Scientist: The binder covers a sheet of strands and its bordering loops on a bacterial cupin domain-containing protein. What is that surface like?

The target sequence is MGAGGLNVESADAGEPSLAEAEPDAGGCPEPQIIAAEALKTVAKPWGEERWLAHTNRYAGKILLLKKGHRLSLQYHERKHEVQYIDYGRVKYTLGTAKRPGEYREVVLEAGDVVVLPPGAVHRMEALEDTRFFEVSTPELEDIVRIEDDYGRAGPAL

The starting 66-residue minibinder is MSDRAYAIAFFLAAAEVMAEPEFRPEQLAGLSEEERFELRDEVIEEREEELREFHRELMARRRAQQ

Here is the predicted structure of the unmutated complex.
């Protein structure tokens, strides 16, 4: 998944005169509306991500995880994130990068929250179709994958 | 409040907690990059306690609605 901007009206219009009013740093920022069809959506083998926000201070996403699929077993070196289960049923594998291979599993459901500081090893496996929200610090490319079901090497994967 | 509204309320609270902390230049003076991340991590971790309390309160309201 590449870096994608939220589609904000002033930014995507390609109108330099609006952008040159950058002195808005001294004024109140105006609210921005991003139409649902303009949200960045990234298809994944396990489902999809829909990006609500990515600023220099935080990122927010909706993730849809299809029953029977799971994400990479992974951790982050700098990124903090919090995940909230909106609906579904998901098995988490949890651990720490400081103790490789020492993982535990827990099943979470709607309303449950997982807090993932840097070094927290995690993987989600959908036992049912699951939607969760993720809010994080802005380091979107900060991923260390330990295991990945879908492969990243070679032309097929 | 709908189930979606609880998720949105949590998202907004979490965004406040997870937002990159802002520091004045004098707070960062003399710190290495690692020390700056440690200071940032400490701030976020302190805010986490408030988020956990908010989460419990939010879930209690959701249960009372049922």
């Amino acid at each position: 998944m590449g870096a994608g901007g939220l589609n904000v009206e002033s930014a995507d219009a390609g109108e330099p005169s609006l952008a040159e009013a950058e002195p808005d740093a001294g004024g109140c920022p105006e609210p921005q509306i991003i139409a649902a069809e303009a949200l960045k959506t990234v298809a994944k083998p396990w489902g999809e991500e829909r990006w609500l926000a990515h600023t220099n201070r935080y990122a927010g996403k909706i993730l849809l995880l299809k029953k029977g699929h799971r994400l990479s077993l992974q951790y982050h070196e700098r990124k903090h994130e919090v995940q909230y289960i909106d609906y579904g049923r998901v098995k988490y594998t949890l651990g720490t990068a400081k103790r490789p291979g020492e993982y535990r599993e827990v099943v979470l459901e709607a309303g449950d929250v997982v807090v993932l500081p840097p070094g927290a090893v995690h993987r989600m496996e959908a036992l049912e179709d699951t939607r969760f929200f993720e809010v994080s610090t802005p380091e979107l490319e900060d991923i260390v994958r330990i295991e990945d079901d879908y492969g990243r090497a070679g032309p097929a994967l | 409040m709908s189930d979606r509204a609880y998720a949105i309320a949590f998202f907004l609270a979490a965004a406040e907690v997870m937002a990159e902390p802002e520091f004045r230049p004098e707070q960062l003076a003399g710190l290495s990059e690692e020390e700056r991340f440690e200071l940032r991590d400490e701030v976020i971790e302190e805010r986490e306690e408030e988020l956990r309390e908010f989460h419990r309160e939010l879930m209690a309201r959701r249960r009372a609605q049922q």

Colleague: It is largely hydrophobic with a charged rim, and two binder helices joined by a loop lie across it. All structures and binding effects here are a model's plausible guesses, not measurements.

Scientist: What do p.Ala19Ser in the binder's loop and p.Leu51Ile in its second helix do?

Colleague: The pair is predicted to be harmful. Originally Ala19 rests against target Arg57 and Leu51 against target Val82. The variant has no reliable placement, so neither edit can be singled out.

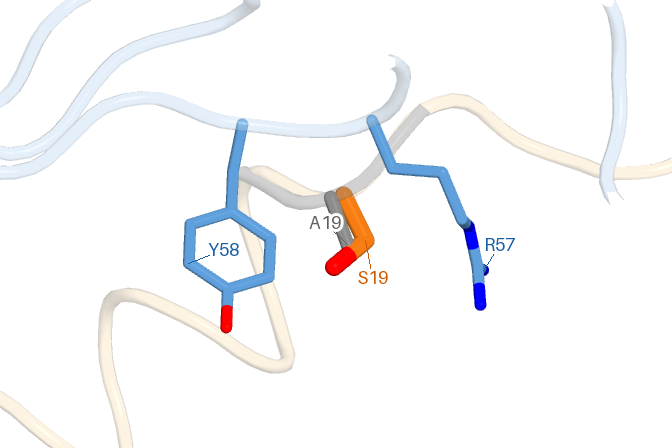
Edit p.Ala19Ser near target Arg57 and Tyr58, with the old side chain gray, the new one orange and target residues blue. Each close-up shows one of several predicted models, with close polar atoms joined by dashes; the text follows the consensus of the predictions, so the two can differ.

Scientist: And p.Glu20Arg, in the loop?

Colleague: That is predicted to be very harmful. Glu20 hydrogen-bonds backbone to backbone with target Arg57, near target Glu139. Arginine might seem to suit Glu139, yet the binding mode becomes uncertain, perhaps because Arg57 repels it.

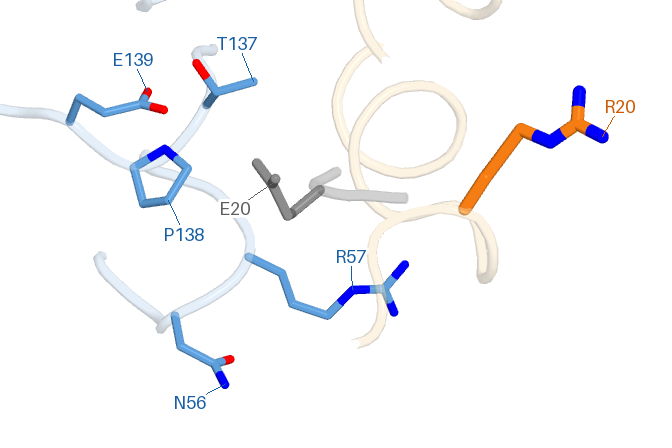
Edit p.Glu20Arg, overlaid on the earlier pose, near target Arg57 and Glu139.

Scientist: How about p.Ala15Glu in the first helix with p.Ile44Val in the second?

Colleague: Together they are predicted to be severely harmful, with no dependable pose. Ala15 lies against target Tyr58 and Ile44 against target His80. Burying a charge or shortening the isoleucine could be responsible.

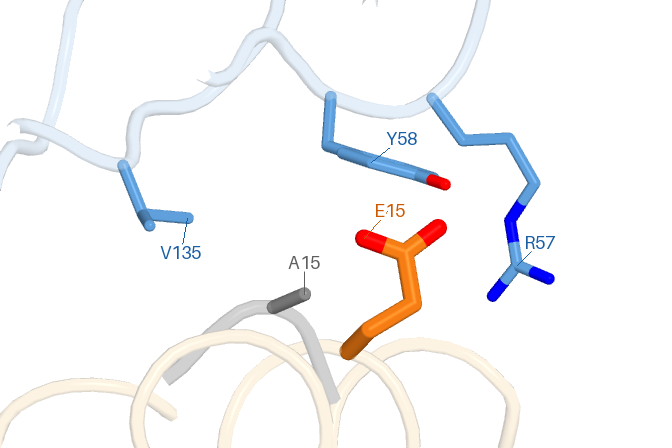
Edit p.Ala15Glu, overlaid on the earlier pose, near target Tyr58 and Val135.

Scientist: What about p.Ile44Gln alone?

Colleague: It too is predicted to be very harmful. The model cannot place this variant with confidence, suggesting that target His80 favors isoleucine's nonpolar bulk over an amide.

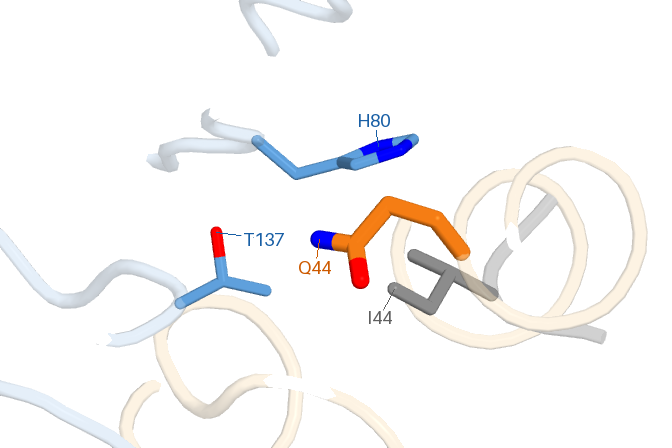
Edit p.Ile44Gln, overlaid on the earlier pose, near target His80 and Thr137.

Scientist: Suppose the step is p.Ala19Arg with p.Asp41Asn, in the second helix?

Colleague: It is predicted to be harmless, without gain, so the baseline stays. Arg19 still leans on target Arg57 despite their like charges, and Asn41 keeps aspartate's hydrogen bond to target His80.

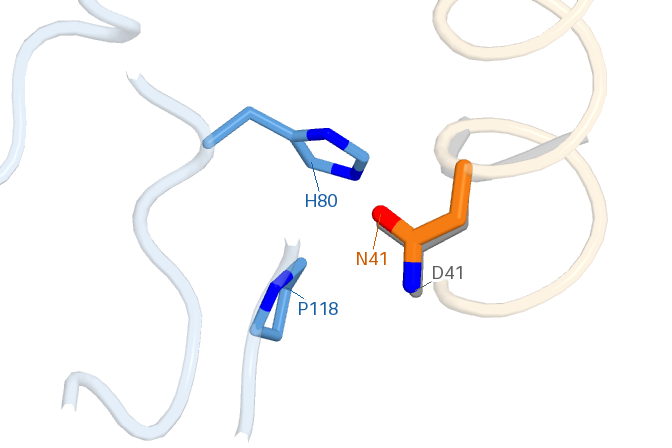
Edit p.Asp41Asn near target His80 and Pro118.

Scientist: And p.Ala15Gly with p.Arg62Lys, near the binder's end?

Colleague: This combination is predicted to be strongly harmful, and its pose is unresolved. Arg62 only grazes the target. Glycine, which weakens helices and removes the methyl against target Tyr58, seems the likelier cause.

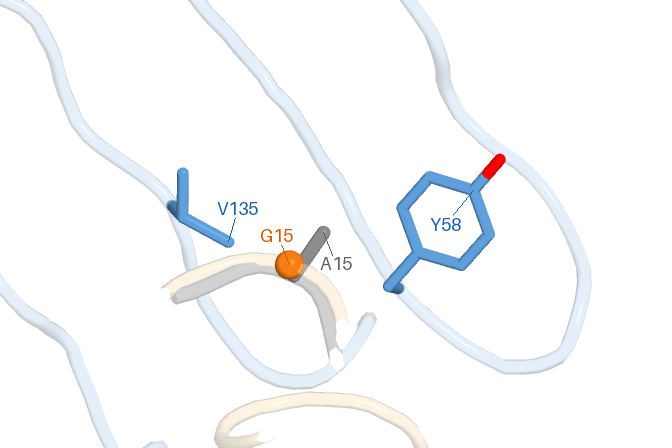
Edit p.Ala15Gly near target Tyr58 and Val135.

Scientist: What happens with p.Ala19Ile and p.Asp41Leu?

Colleague: They are predicted to be neutral and are not kept. Ile19 still touches target Arg57. Leu41 loses the hydrogen bond to target His80, but binder Glu48 forms one, possibly compensating.

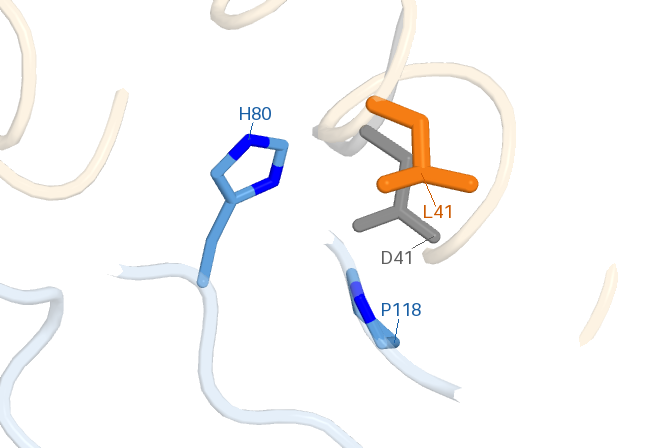
Edit p.Asp41Leu near target His80 and Pro118.

Scientist: Take p.Glu20Pro with p.Phe37Gln, in the second helix.

Colleague: That step is predicted to be very harmful, leaving no trustworthy pose. Proline lacks the backbone NH that could bond to target Arg57, and glutamine removes the ring lying against target Arg78. Either could matter.

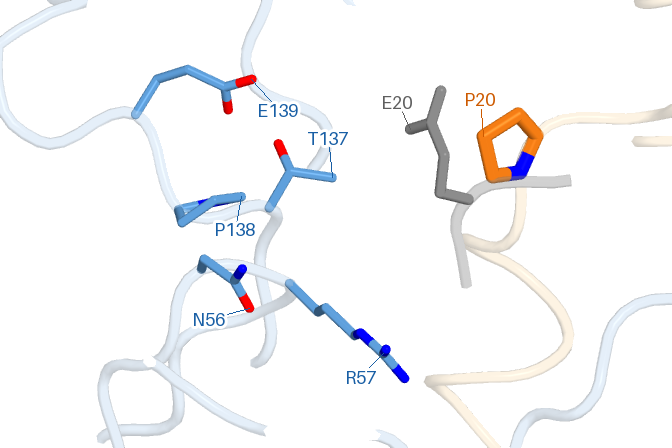
Edit p.Glu20Pro near target Arg57 and Glu139.

Scientist: How do p.Met18Asn in the first helix and p.Glu22Asp in the loop fare?

Colleague: They are predicted to be harmful, and the placement is uncertain. Met18 nestles among target His80, Glu81, Val82, Val135 and Ser136, while Glu22 forms a salt bridge with target Arg57. Shorter side chains may reach neither site.

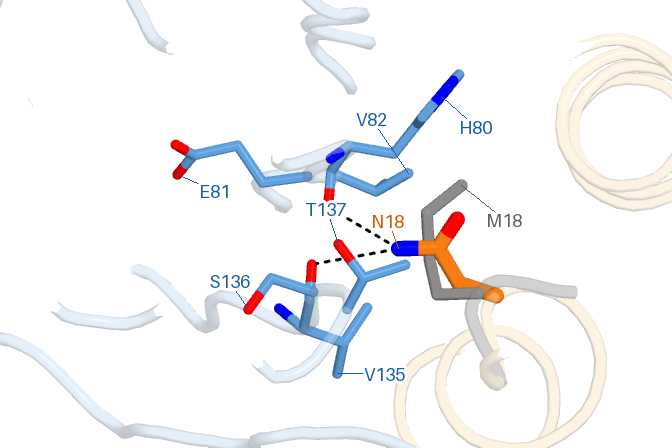
Edit p.Met18Asn near target His80, Val82 and Val135.

Scientist: What of p.Tyr6Phe and p.Phe11Tyr, both in the first helix?

Colleague: The swap is predicted to be highly harmful, with no convincing pose. Tyr6 merely brushes target Tyr84, whereas Phe11 sits against target Leu52, Gly60 and Val135. That nonpolar patch may not accommodate a hydroxyl.

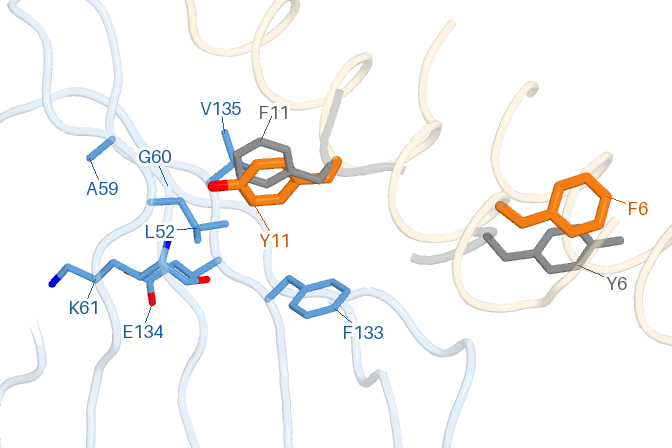
Edits p.Phe11Tyr and p.Tyr6Phe, with target Leu52, Gly60 and Val135.

Scientist: And p.Arg4His, early in the first helix, with p.Glu20Tyr?

Colleague: This pair is predicted to be helpful and becomes the baseline. Arg4 has no steady contact, but His4 hydrogen-bonds to target Asp86 and Arg131. Tyr20 keeps the bonds to target Arg57, lies against Thr137 and Pro138, and hydrogen-bonds to Glu139 in place of a like-charge encounter. Either edit could supply the gain.

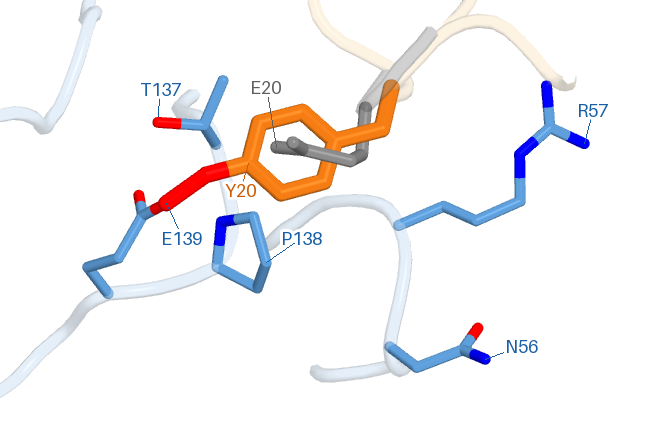
Edit p.Glu20Tyr near target Arg57, Pro138 and Glu139.

Scientist: From there, what about p.Val17Leu in the first helix with p.Ala19Ile?

Colleague: The step is predicted to be harmful. Neither residue at 17 steadily touches the target. Ile19 adds target Tyr58 to its Arg57 contact, while binder Tyr20 leaves target Pro138. These shifts offer no clear explanation.

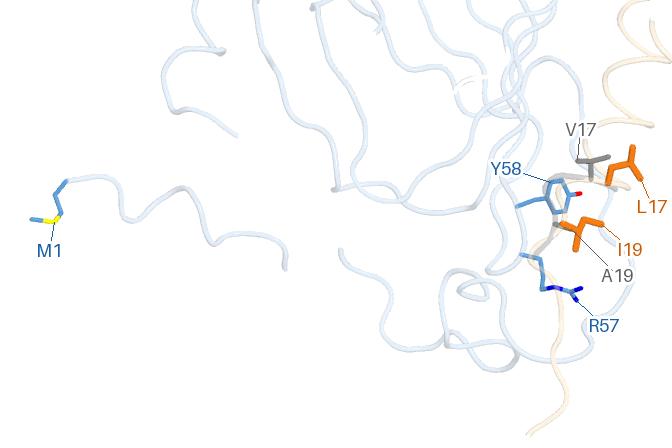
Edits p.Ala19Ile and p.Val17Leu, with target Arg57 and Tyr58.

Scientist: And p.Ala7Val in the first helix with p.Tyr20Ala?

Colleague: They are predicted to be very harmful. Val7 keeps target Tyr84 and Phe133 but loses Asp86, and binder His4 loses its bond to target Arg131, perhaps through crowding. Ala20 holds target Arg57 but gives up the ring's other contacts.

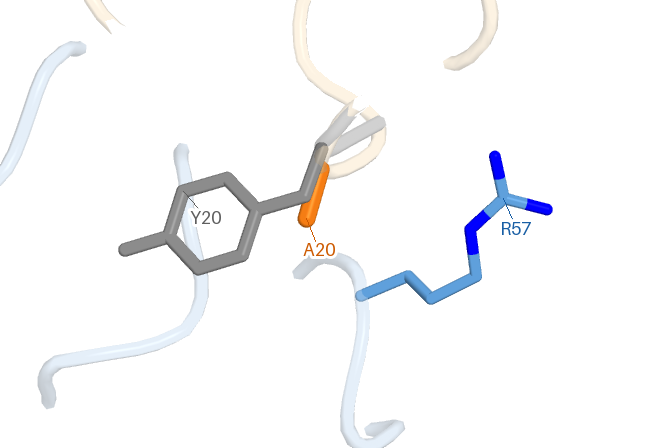
Edit p.Tyr20Ala near target Arg57, with the old binder overlaid on the new pose.

Scientist: What does p.Arg40Trp do in the second helix?

Colleague: It is predicted to be severely harmful, with no reliable pose. Arg40 hydrogen-bonds to the backbone of target Arg78 and pairs with target Glu139. A bulky, uncharged ring probably cannot replace that arrangement.

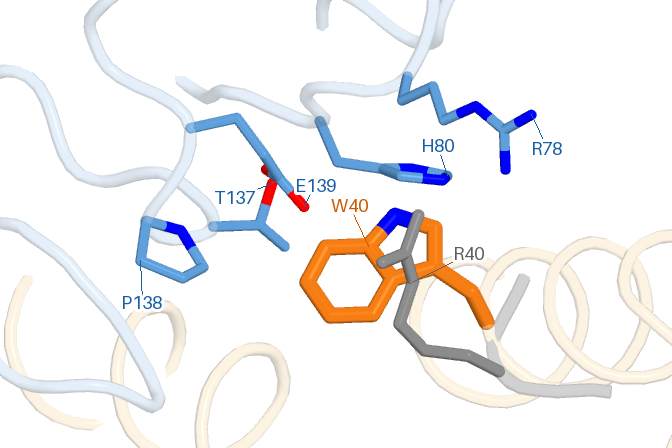
Edit p.Arg40Trp, overlaid on the earlier pose, near target Arg78 and Glu139.

Scientist: Consider p.Phe11Met with p.Phe54Met, in the second helix.

Colleague: That is predicted to be very harmful, and the placement becomes doubtful. Flexible methionine may fill Phe11's site, which here includes target Phe133, poorly. Phe54 has no steady target contact but could support the binder's fold.

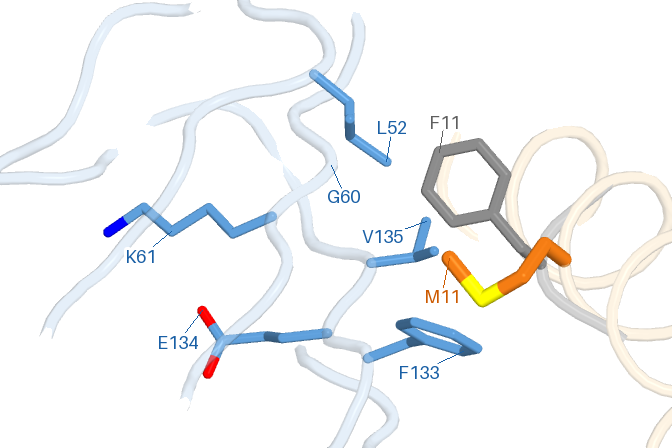
Edit p.Phe11Met near target Leu52, Phe133 and Val135.

Scientist: How about p.Ala13Ser in the first helix with p.Tyr20Arg?

Colleague: The pair is predicted to be strongly harmful, without a settled pose. Ala13 makes no lasting target contact. Losing tyrosine's contacts and putting arginine beside target Arg57 again is the likelier explanation.

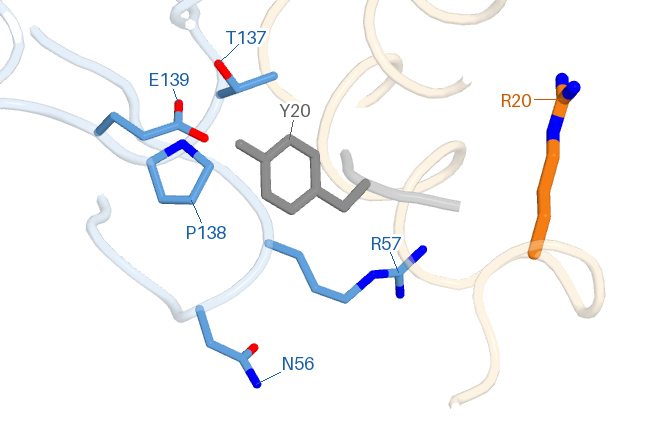
Edit p.Tyr20Arg, overlaid on the earlier pose, near target Arg57 and Glu139.

Scientist: And p.Met18Tyr?

Colleague: This edit is predicted to be helpful and joins the baseline. Tyr18 keeps all of methionine's neighbors and also reaches target Thr137, though binder Tyr20 leaves target Pro138. The larger ring probably fills this partly polar site better.

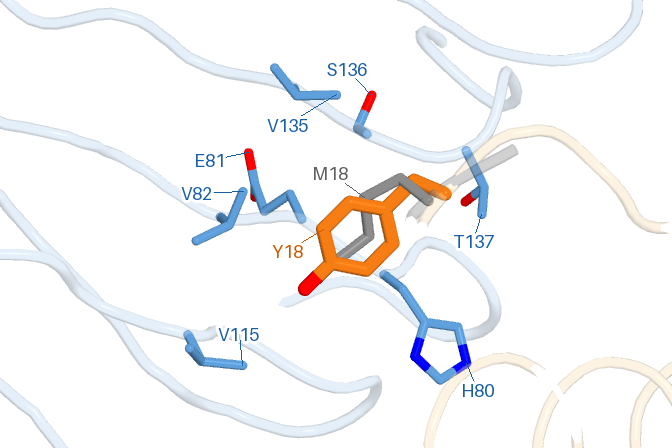
Edit p.Met18Tyr near target His80, Val135 and Thr137.

Scientist: What about p.Ala15Leu with p.Tyr20Glu?

Colleague: Together they are predicted to be helpful, and both are kept. Leu15 extends from target Tyr58 to Val135, plausibly improving hydrophobic packing. Tyr20 shows no steady contact in the outgoing baseline, whereas Glu20 bonds to target Arg57. The credit cannot be divided.

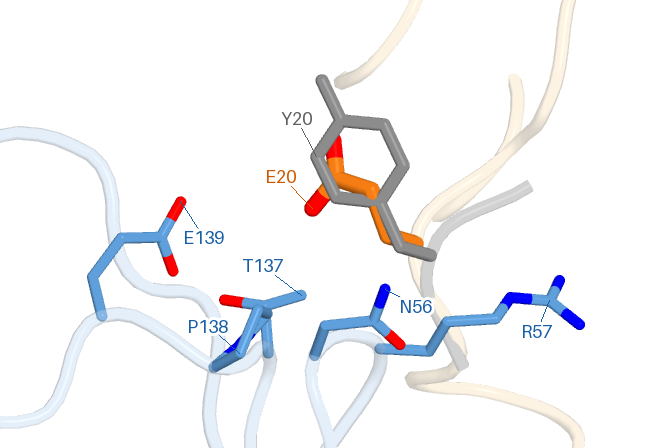
Edit p.Tyr20Glu near target Arg57 and Glu139.

Scientist: And p.Glu20Arg with p.Arg52Ile, in the second helix?

Colleague: That step is predicted to be very harmful. Ile52 settles against target Val115, which Arg52 only skims, but Arg20 loses hold of target Arg57, as does binder Glu22's salt bridge. This again fits charge repulsion.

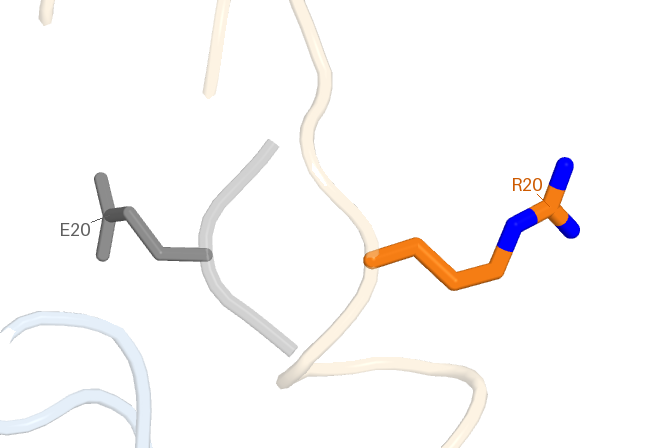
Edit p.Glu20Arg, with the old binder overlaid on the new pose and no target residue close enough to draw.

Scientist: Which design is best overall?

Colleague: The one carrying p.Arg4His, p.Ala15Leu and p.Met18Tyr, with Glu20 restored. It is predicted to be far better than the start, with a confidently modelled interface.

Its sequence is MSDHAYAIAFFLAALEVYAEPEFRPEQLAGLSEEERFELRDEVIEEREEELREFHRELMARRRAQQ

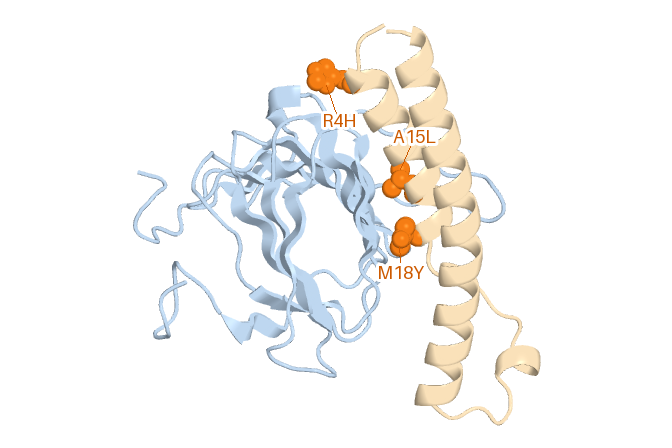
The final complex, with the target pale blue, the binder pale orange and side chains differing from the start as orange spheres.

Scientist: So what does this target want from a binder?

Colleague: The predictions favor a hydrophobic first helix on the target's sheet: small Ala7 against Tyr84 and Phe133, Phe10 against Val82 and Val113, Phe11 against Leu52, Leu15 against Tyr58, and large Tyr18 between His80 and Val135. They also favor nonpolar Ile44 on target His80.

At the rim they favor polar partners: His4 for target Asp86 and Arg131, Glu20 and Glu22 for target Arg57, and Arg40 for target Glu139. Binder positions 19 and 41 appear more tolerant.

They disfavor arginine at binder position 20, tryptophan at 40 and glutamine at 44. On the weaker evidence of paired edits, they also disfavor replacing Phe11, glycine or glutamate at 15, and a short polar residue at 18.